# A minibinder for the helical face of a Lachnospiraceae chaperone

The binder covers a largely helical surface of its target, a molecular chaperone from Lachnospiraceae, where aromatic and aliphatic side chains lie among charged and polar ones. The binder, 92 residues long, meets this surface with an extended N-terminal loop and its first helix.

Target sequence: MENLREQQLDALKAVFDYNKKLIPALEEVLVELRGSQKEDTKEYLNYILKGVNWVIQVVNGTKSLINEKEDIIKKDAMNEVIVNLNQSIKEENNMETAKVIETGIIPFIQLVSNTAMEITQLEMN

Starting binder: QVELKELEDEEELLEEEEEEDEEELTEEEKERAALKFLRHVFALRKEYVELLLYQAKRKGNGEKQKKEIKYLERLLEKYERIEEILEEEEAQ

Here is the predicted structure of the unmutated complex.
């Protein structure tokens, strides 16, 4: 039944749309973590990380589609980024959290978005 | 304090499916899998509205921001009602 593949494609389209707002939000909170934090910077980060978690869950559910031809999403490398982020948050190390967001999280979200766009455009034909 | 969840191994996903039925999925199991993905897509779109609402509130209390907040709150209420319907369908 092709319903599972259609659901995977719909999930990737939703991720692509969501990431248009998620990436600028990550960049905004990154600057706040490195500079003058606002009273709500920590709460804003939590909202952003909830969104990143949903992207991760969609990637888990669409891995067969994303990695069909080659290993585009590198699980071990990304999990190292995730562990480092969680540790930096637990330690309340804002500079390290910002560094991991900039060098790990944002590139991952961009890769997912580019991959989603390529896959859904091909399937739309 | 939100923590990120790690990416799963492909083998771990297969093991979860194997616990139920390795070789054949019933039509009921296929329908449940489809509903699970539909809930993922819907949850992501709900998170989109929640992020926009939070960002609107951060901008302050101007008249433009109040109108945007009101619109997004109504949209979020609609998504919450749809989410309840989907949860009821999955529980059946």

All structures and binding effects described here are computed, and only experiments could confirm them. Each mutant is built on, and compared with, the baseline, meaning the best design so far. Mutations always refer to the binder.

## Along the binder's loop and helix

Q1E+E50K changes Gln1, which grazes target Lys42 and Asn46, and Glu50, which grazes target Lys50. The pair is predicted to be harmless but no help, and the baseline stands. Glu1 remains peripheral, while the binder's new lysine rests against target Tyr47.

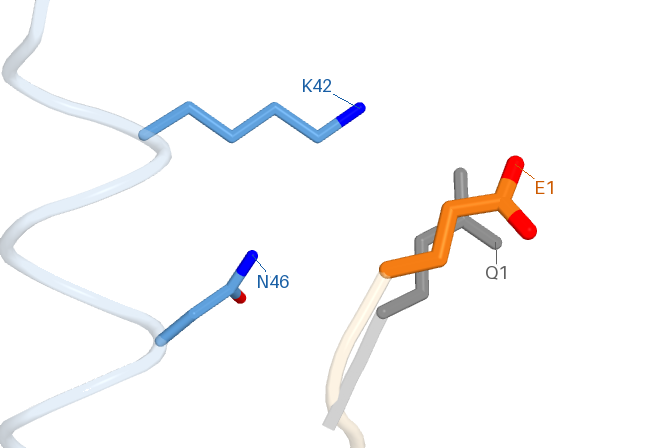
Q1E beside target Lys42 and Asn46, with the old side chain gray, the new one orange and target residues blue. The close-ups each come from a single predicted structure, whose polar contacts are dashed; the text counts only contacts that most of the models share.

L13F+L44I alters Leu13, just within reach of target Asn60, and Leu44, which lies against target Ala14, Val15, Tyr18 and Trp54. The modelled interaction gets stronger, and this mutant becomes the baseline. Phe13 covers target Gln57, Asn60 and Gly61, Ile44 trades target Val15 for Val58, and binder Glu10 gains hydrogen bonds to target Ser64. Either mutation could be improving the fit.

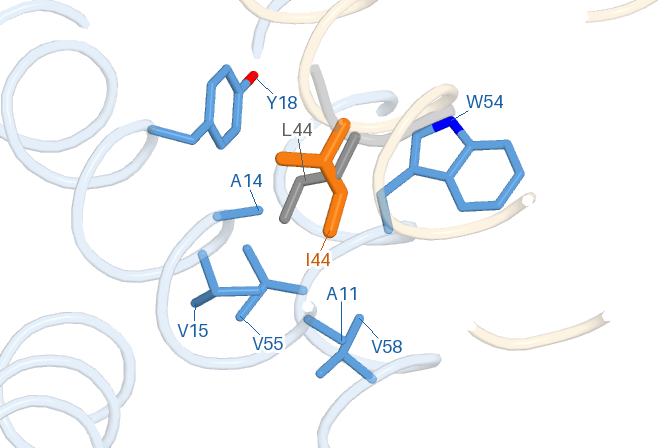
L44I among target Ala14, Val15, Tyr18, Trp54 and Val58.

Y54D replaces a tyrosine that hydrogen-bonds to target Asp40 and leans on target Glu43, Tyr44 and Tyr47. The mutant scores far below the baseline and is dropped. Asp54 still touches target Tyr47, but puts a carboxylate beside target Asp40 and Glu43, so charge repulsion is the likely cause.

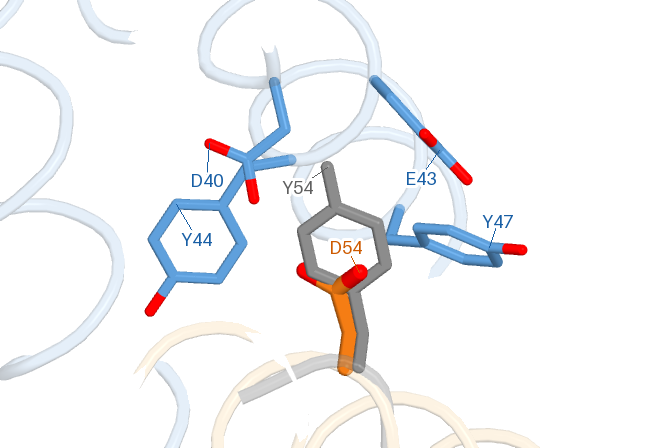
Y54D with target Asp40, Glu43, Tyr44 and Tyr47.

I44A+L51Y changes Ile44, seated by target Tyr18 and Trp54, and Leu51, which contacts target Tyr18, Lys21 and Ala25. This is expected to hurt badly and is discarded. No reliable bound arrangement emerges, so contacts cannot explain the result. Alanine might leave a cavity, and tyrosine might crowd its site.

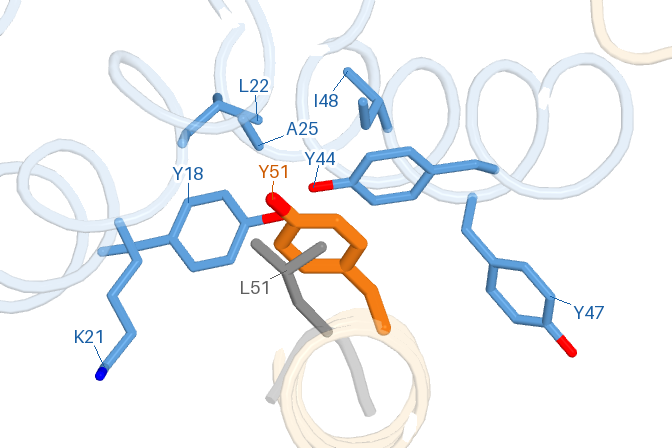
L51Y near target Tyr18, Lys21, Ala25 and Tyr47.

R45M removes an arginine that touches target Ala14 and forms a salt bridge with target Asp17. The modelled interaction gets weaker, so arginine stays. Methionine finds no stable partner, suggesting that a positive charge is useful near this aspartate.

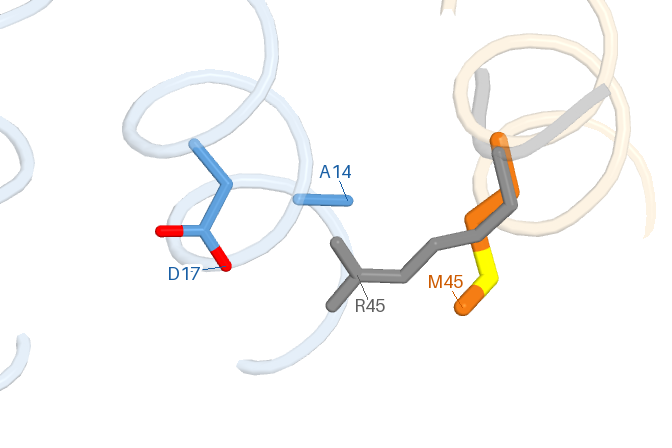
R45M opposite target Ala14 and Asp17.

H40Y enlarges a ring that rests on target Trp54. It is predicted to be helpful and joins the baseline. Tyr40 keeps that contact, extends to target Gln57 and Val58, and hydrogen-bonds to the glutamine. The larger ring probably covers this partly nonpolar patch more fully.

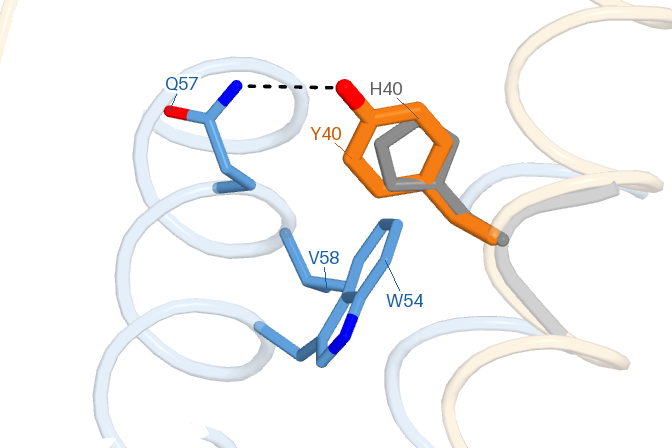
H40Y with target Trp54, Gln57 and Val58.

E8L changes a loop residue that touches target Asn60 and hydrogen-bonds to it through the backbone. The mutant scores level with the baseline and is not kept. The pose shifts, placing Leu8 among target Leu49, Val52, Ile82 and Leu85, the pocket that otherwise holds binder Leu4. One leucine apparently stands in for another, with no net gain.

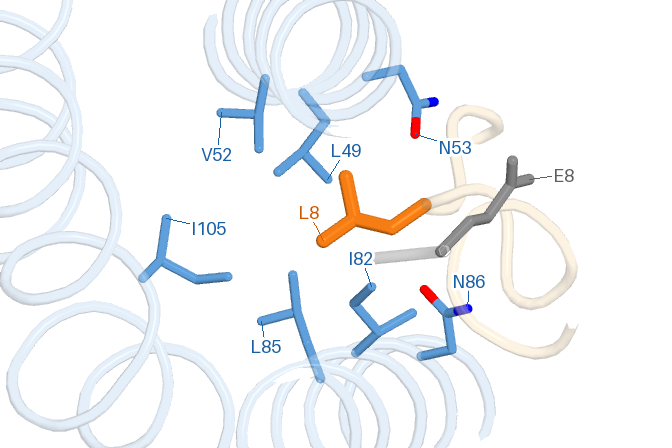
E8L with target Leu49, Val52, Ile82 and Leu85, the old binder laid onto the new pose.

## The helix, from target Asp17 to Asp40

R45K swaps an arginine that, in the present baseline, has no lasting target contact. The swap is predicted to be harmless, and the baseline is unchanged. Lysine has no lasting contact either. Since methionine fares worse, charge may matter here more than a particular salt bridge.

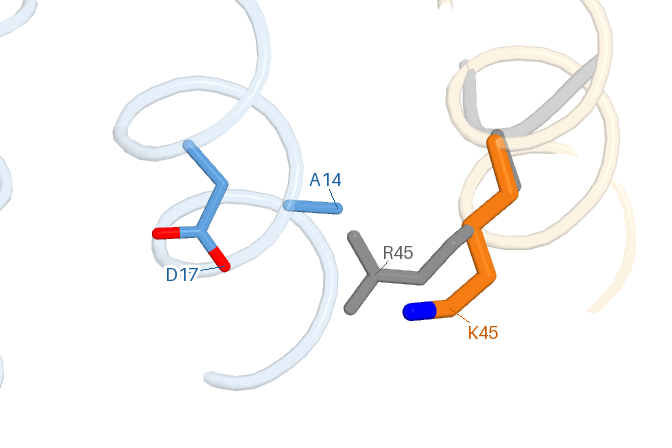
R45K opposite target Ala14 and Asp17.

L51I reshapes the side chain lying against target Lys21 and Ala25. It is expected to hurt, and leucine is retained. Ile51 holds only the alanine contact, perhaps because branching nearer the backbone spoils its reach.

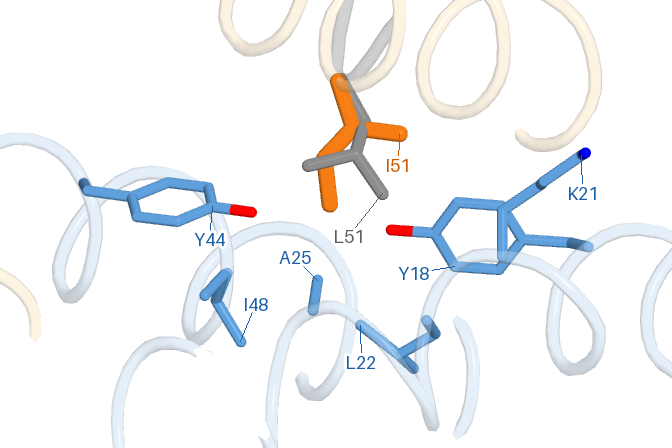
L51I near target Tyr18, Lys21 and Ala25.

E50M+Y54F+R58E changes Glu50, now paired with target Lys50; Tyr54, hydrogen-bonded to target Asp40; and Arg58, which forms salt bridges with target Glu28, Glu32 and Asp40. The mutant scores below the baseline and is set aside. Met50 touches target Tyr47, Phe54 keeps the ring contacts without the hydrogen bonds, and Glu58 faces like charges at target Glu28 and Asp40. The charge reversal is a plausible culprit, though it is not tested alone.

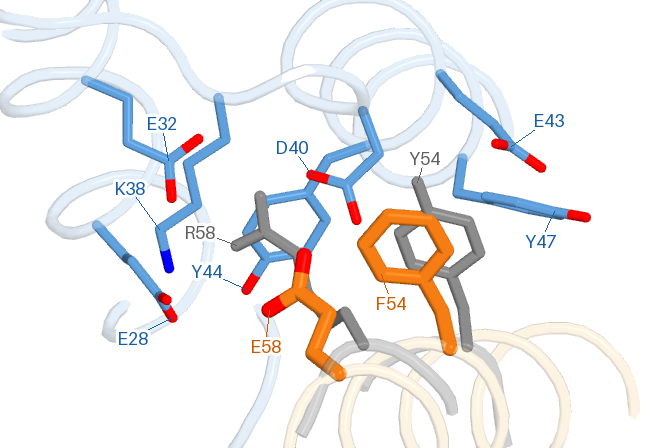
Y54F and R58E with target Glu28, Glu32, Asp40 and Tyr44.

A43V+L51Y enlarges Ala43, against target Trp54, and Leu51, against target Lys21 and Ala25. The modelled interaction gets much weaker, and neither mutation is kept. Val43 still meets the tryptophan, but Tyr51 turns to target Tyr18, Tyr47 and Ile48, and binder Tyr40, Ile44 and Glu47 lose contacts. Both mutants carrying Tyr51 fare very poorly, which suggests, without proving, that its ring displaces the helix.

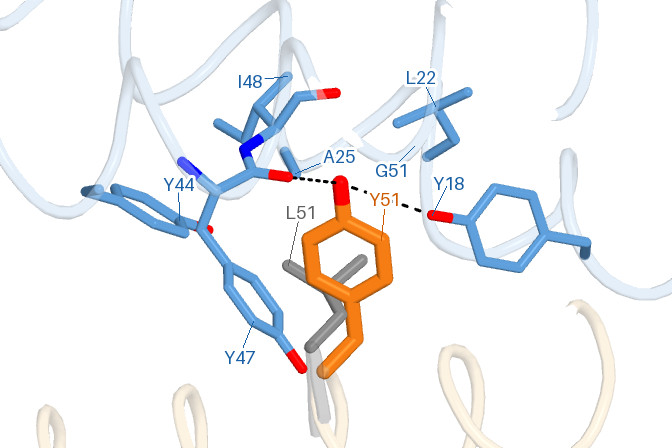
L51Y among target Tyr18, Tyr47 and Ile48.

Y40I+Y54L removes the ring spanning target Trp54, Gln57 and Val58 and the ring bonded to target Asp40. The combination is predicted to be harmful and is rejected. Ile40 only skims target Trp54 and Val58, while Leu54 retains target Tyr44 and Tyr47. Lost coverage at position 40 would fit the earlier gain from tyrosine, but either mutation may contribute.

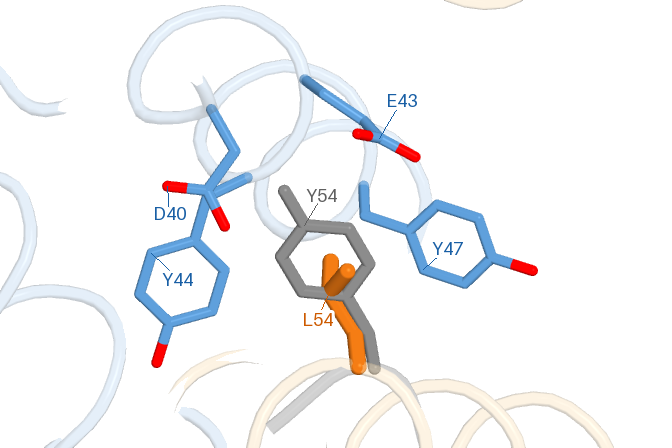
Y54L with target Asp40, Glu43, Tyr44 and Tyr47.

## The loop and the patch around target Trp54

E10I replaces a glutamate that touches target Gly61 and hydrogen-bonds to target Gln8 and Ser64. Predicted binding is about the same, so the baseline holds. Ile10 makes no persistent contact, implying that those bonds add little, as is common where water competes for them.

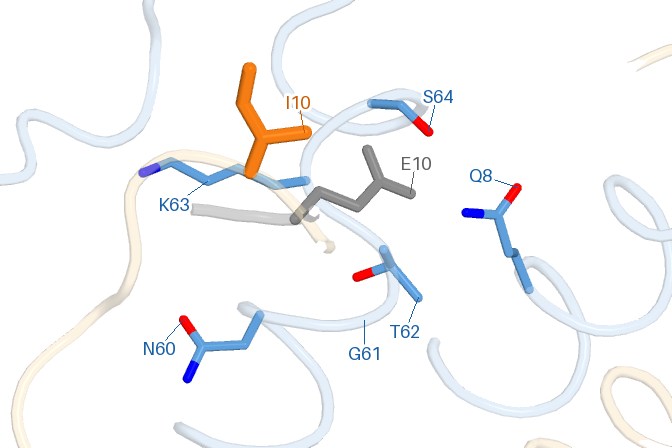
E10I near target Gln8, Gly61 and Ser64.

E10R reverses the charge of that same glutamate. It too is predicted to be harmless and is not adopted. Arg10 finds no regular partner, and binder Val2 and Glu6 lose contacts without evident cost.

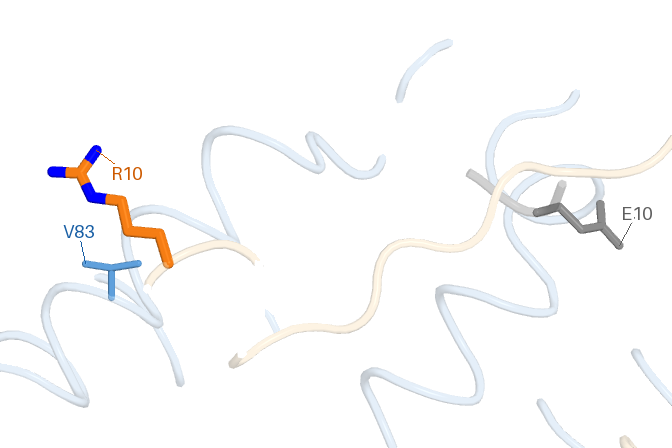
E10R with target Val83, the old binder laid onto the new pose.

A33E+A43Q lengthens alanines that touch target Leu4 and Trp54, respectively. The mutant scores alongside the baseline, which remains in place. Both new residues keep the same partners, so these positions seem to have room for longer polar side chains.

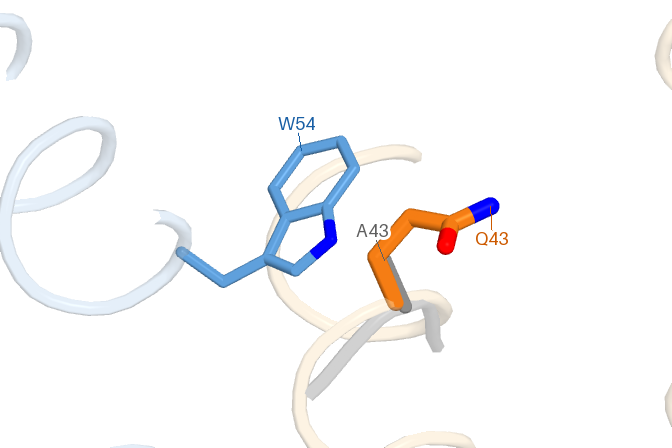
A43Q beside target Trp54.

E3M+E10I+L51V changes Glu3, which touches target Asn86 and bonds through its backbone to target Asn53; Glu10, bonded to target Gln8 and Ser64; and Leu51, against target Lys21 and Ala25. The mutant is expected to hurt severely and is abandoned. The pose shifts: Met3 has no settled contact, Ile10 moves to target Asn53 and Ile82, and Val51 hardly reaches the target. E10I alone is neutral, so suspicion falls on the shortened residue 51, on Met3 or on the combination.

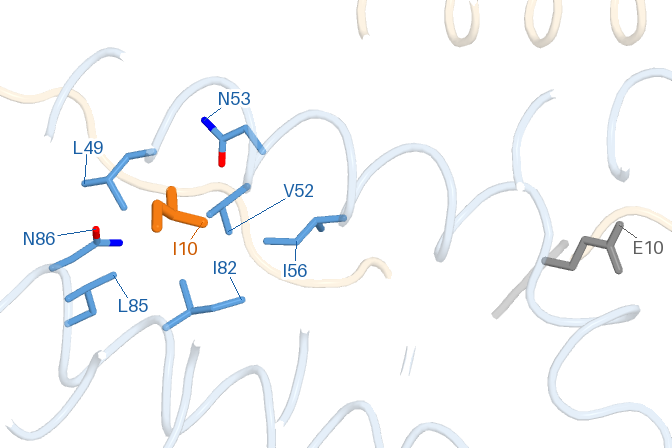
E10I with target Asn53 and Ile82, the old binder laid onto the new pose.

K5H alters a residue whose backbone hydrogen-bonds to target Asn53. The modelled interaction is essentially unchanged, and lysine stays. His5 preserves the bond and adds some contact with the asparagine, consistent with a position that works through its main chain.

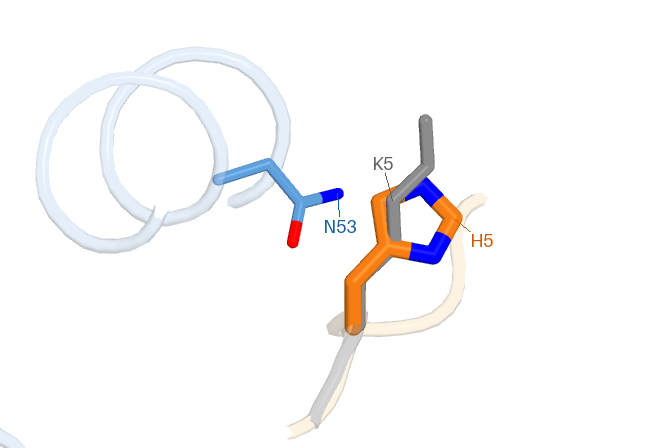
K5H beside target Asn53.

## The loop and the helix near target Tyr47

E6K+K46R+Y54Q changes Glu6, against target Asn79; Lys46, which has no consistent partner; and Tyr54, bonded to target Asp40 and resting on target Glu43, Tyr44 and Tyr47. The mutant scores above the baseline and replaces it. Lys6 keeps its contact, Arg46 brushes target Trp54, and Gln54 touches only target Tyr47. The contacts do not explain the gain, although added positive charge could suit this acid-rich target. The tyrosine is evidently dispensable in this setting, which supports repulsion as the trouble with Asp54.

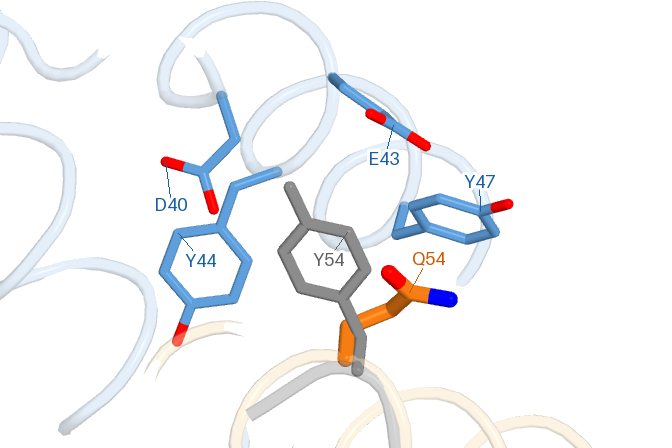
Y54Q with target Asp40, Glu43, Tyr44 and Tyr47.

E3V+K5A+A33M changes Glu3 and Lys5, both bonded through the backbone to target Asn53, and Ala33, at the fringe of target Leu4 and Gln7. The set is predicted to be harmless but is not carried forward. Both backbone bonds survive, as does the contact of position 3 with target Asn86, and Met33 settles against target Leu4. Side-chain identity seems to matter little here.

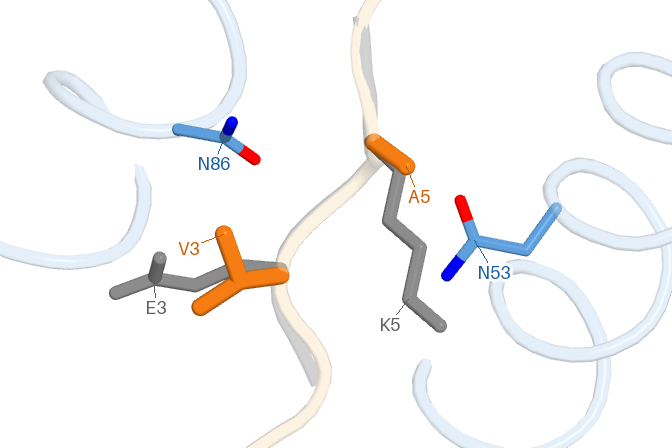
E3V and K5A with target Asn53 and Asn86.

## What the target asks of a binder

The best design carries E6K+L13F+H40Y+L44I+K46R+Y54Q. It scores far above the starting binder, and its interface is predicted with confidence.

Final binder: QVELKKLEDEEEFLEEEEEEDEEELTEEEKERAALKFLRYVFAIRREYVELLLQQAKRKGNGEKQKKEIKYLERLLEKYERIEEILEEEEAQ

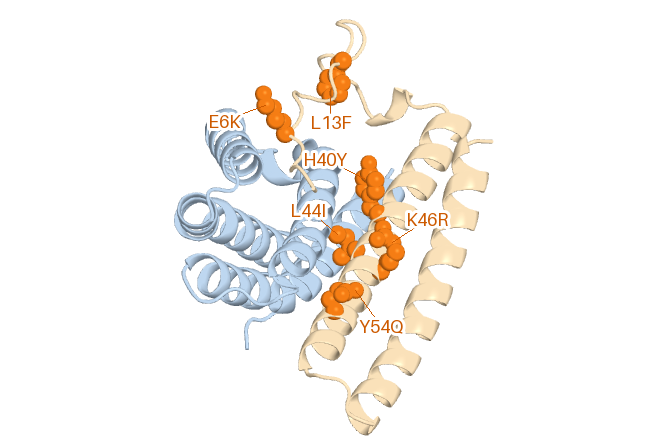
The whole final complex, with the target pale blue, the binder pale orange and side chains that differ from the start as orange spheres.

Along the helix, the predictions favor tyrosine at binder position 40, over target Trp54, Gln57 and Val58, and leucine at 51, against target Lys21 and Ala25. Between them, the best design places isoleucine at 44, by target Tyr18 and Trp54. Positive charge appears preferable at 45, near target Asp17, and at 58, where arginine meets target Glu28, Glu32 and Asp40. Position 54 can be a neutral tyrosine or, with its accompanying mutations, glutamine.

The modelled loop is held by backbone hydrogen bonds to target asparagines and by Leu4 and Leu7 in nonpolar pockets, although neither leucine is tested by mutation. Binder positions 3, 5, 10 and 33 appear comparatively tolerant.

The predictions argue against aspartate at 54 and against isoleucine at 51. Less directly, from combined mutations, they also disfavor an acid at 58, tyrosine or valine at 51, and loss of the ring at 40.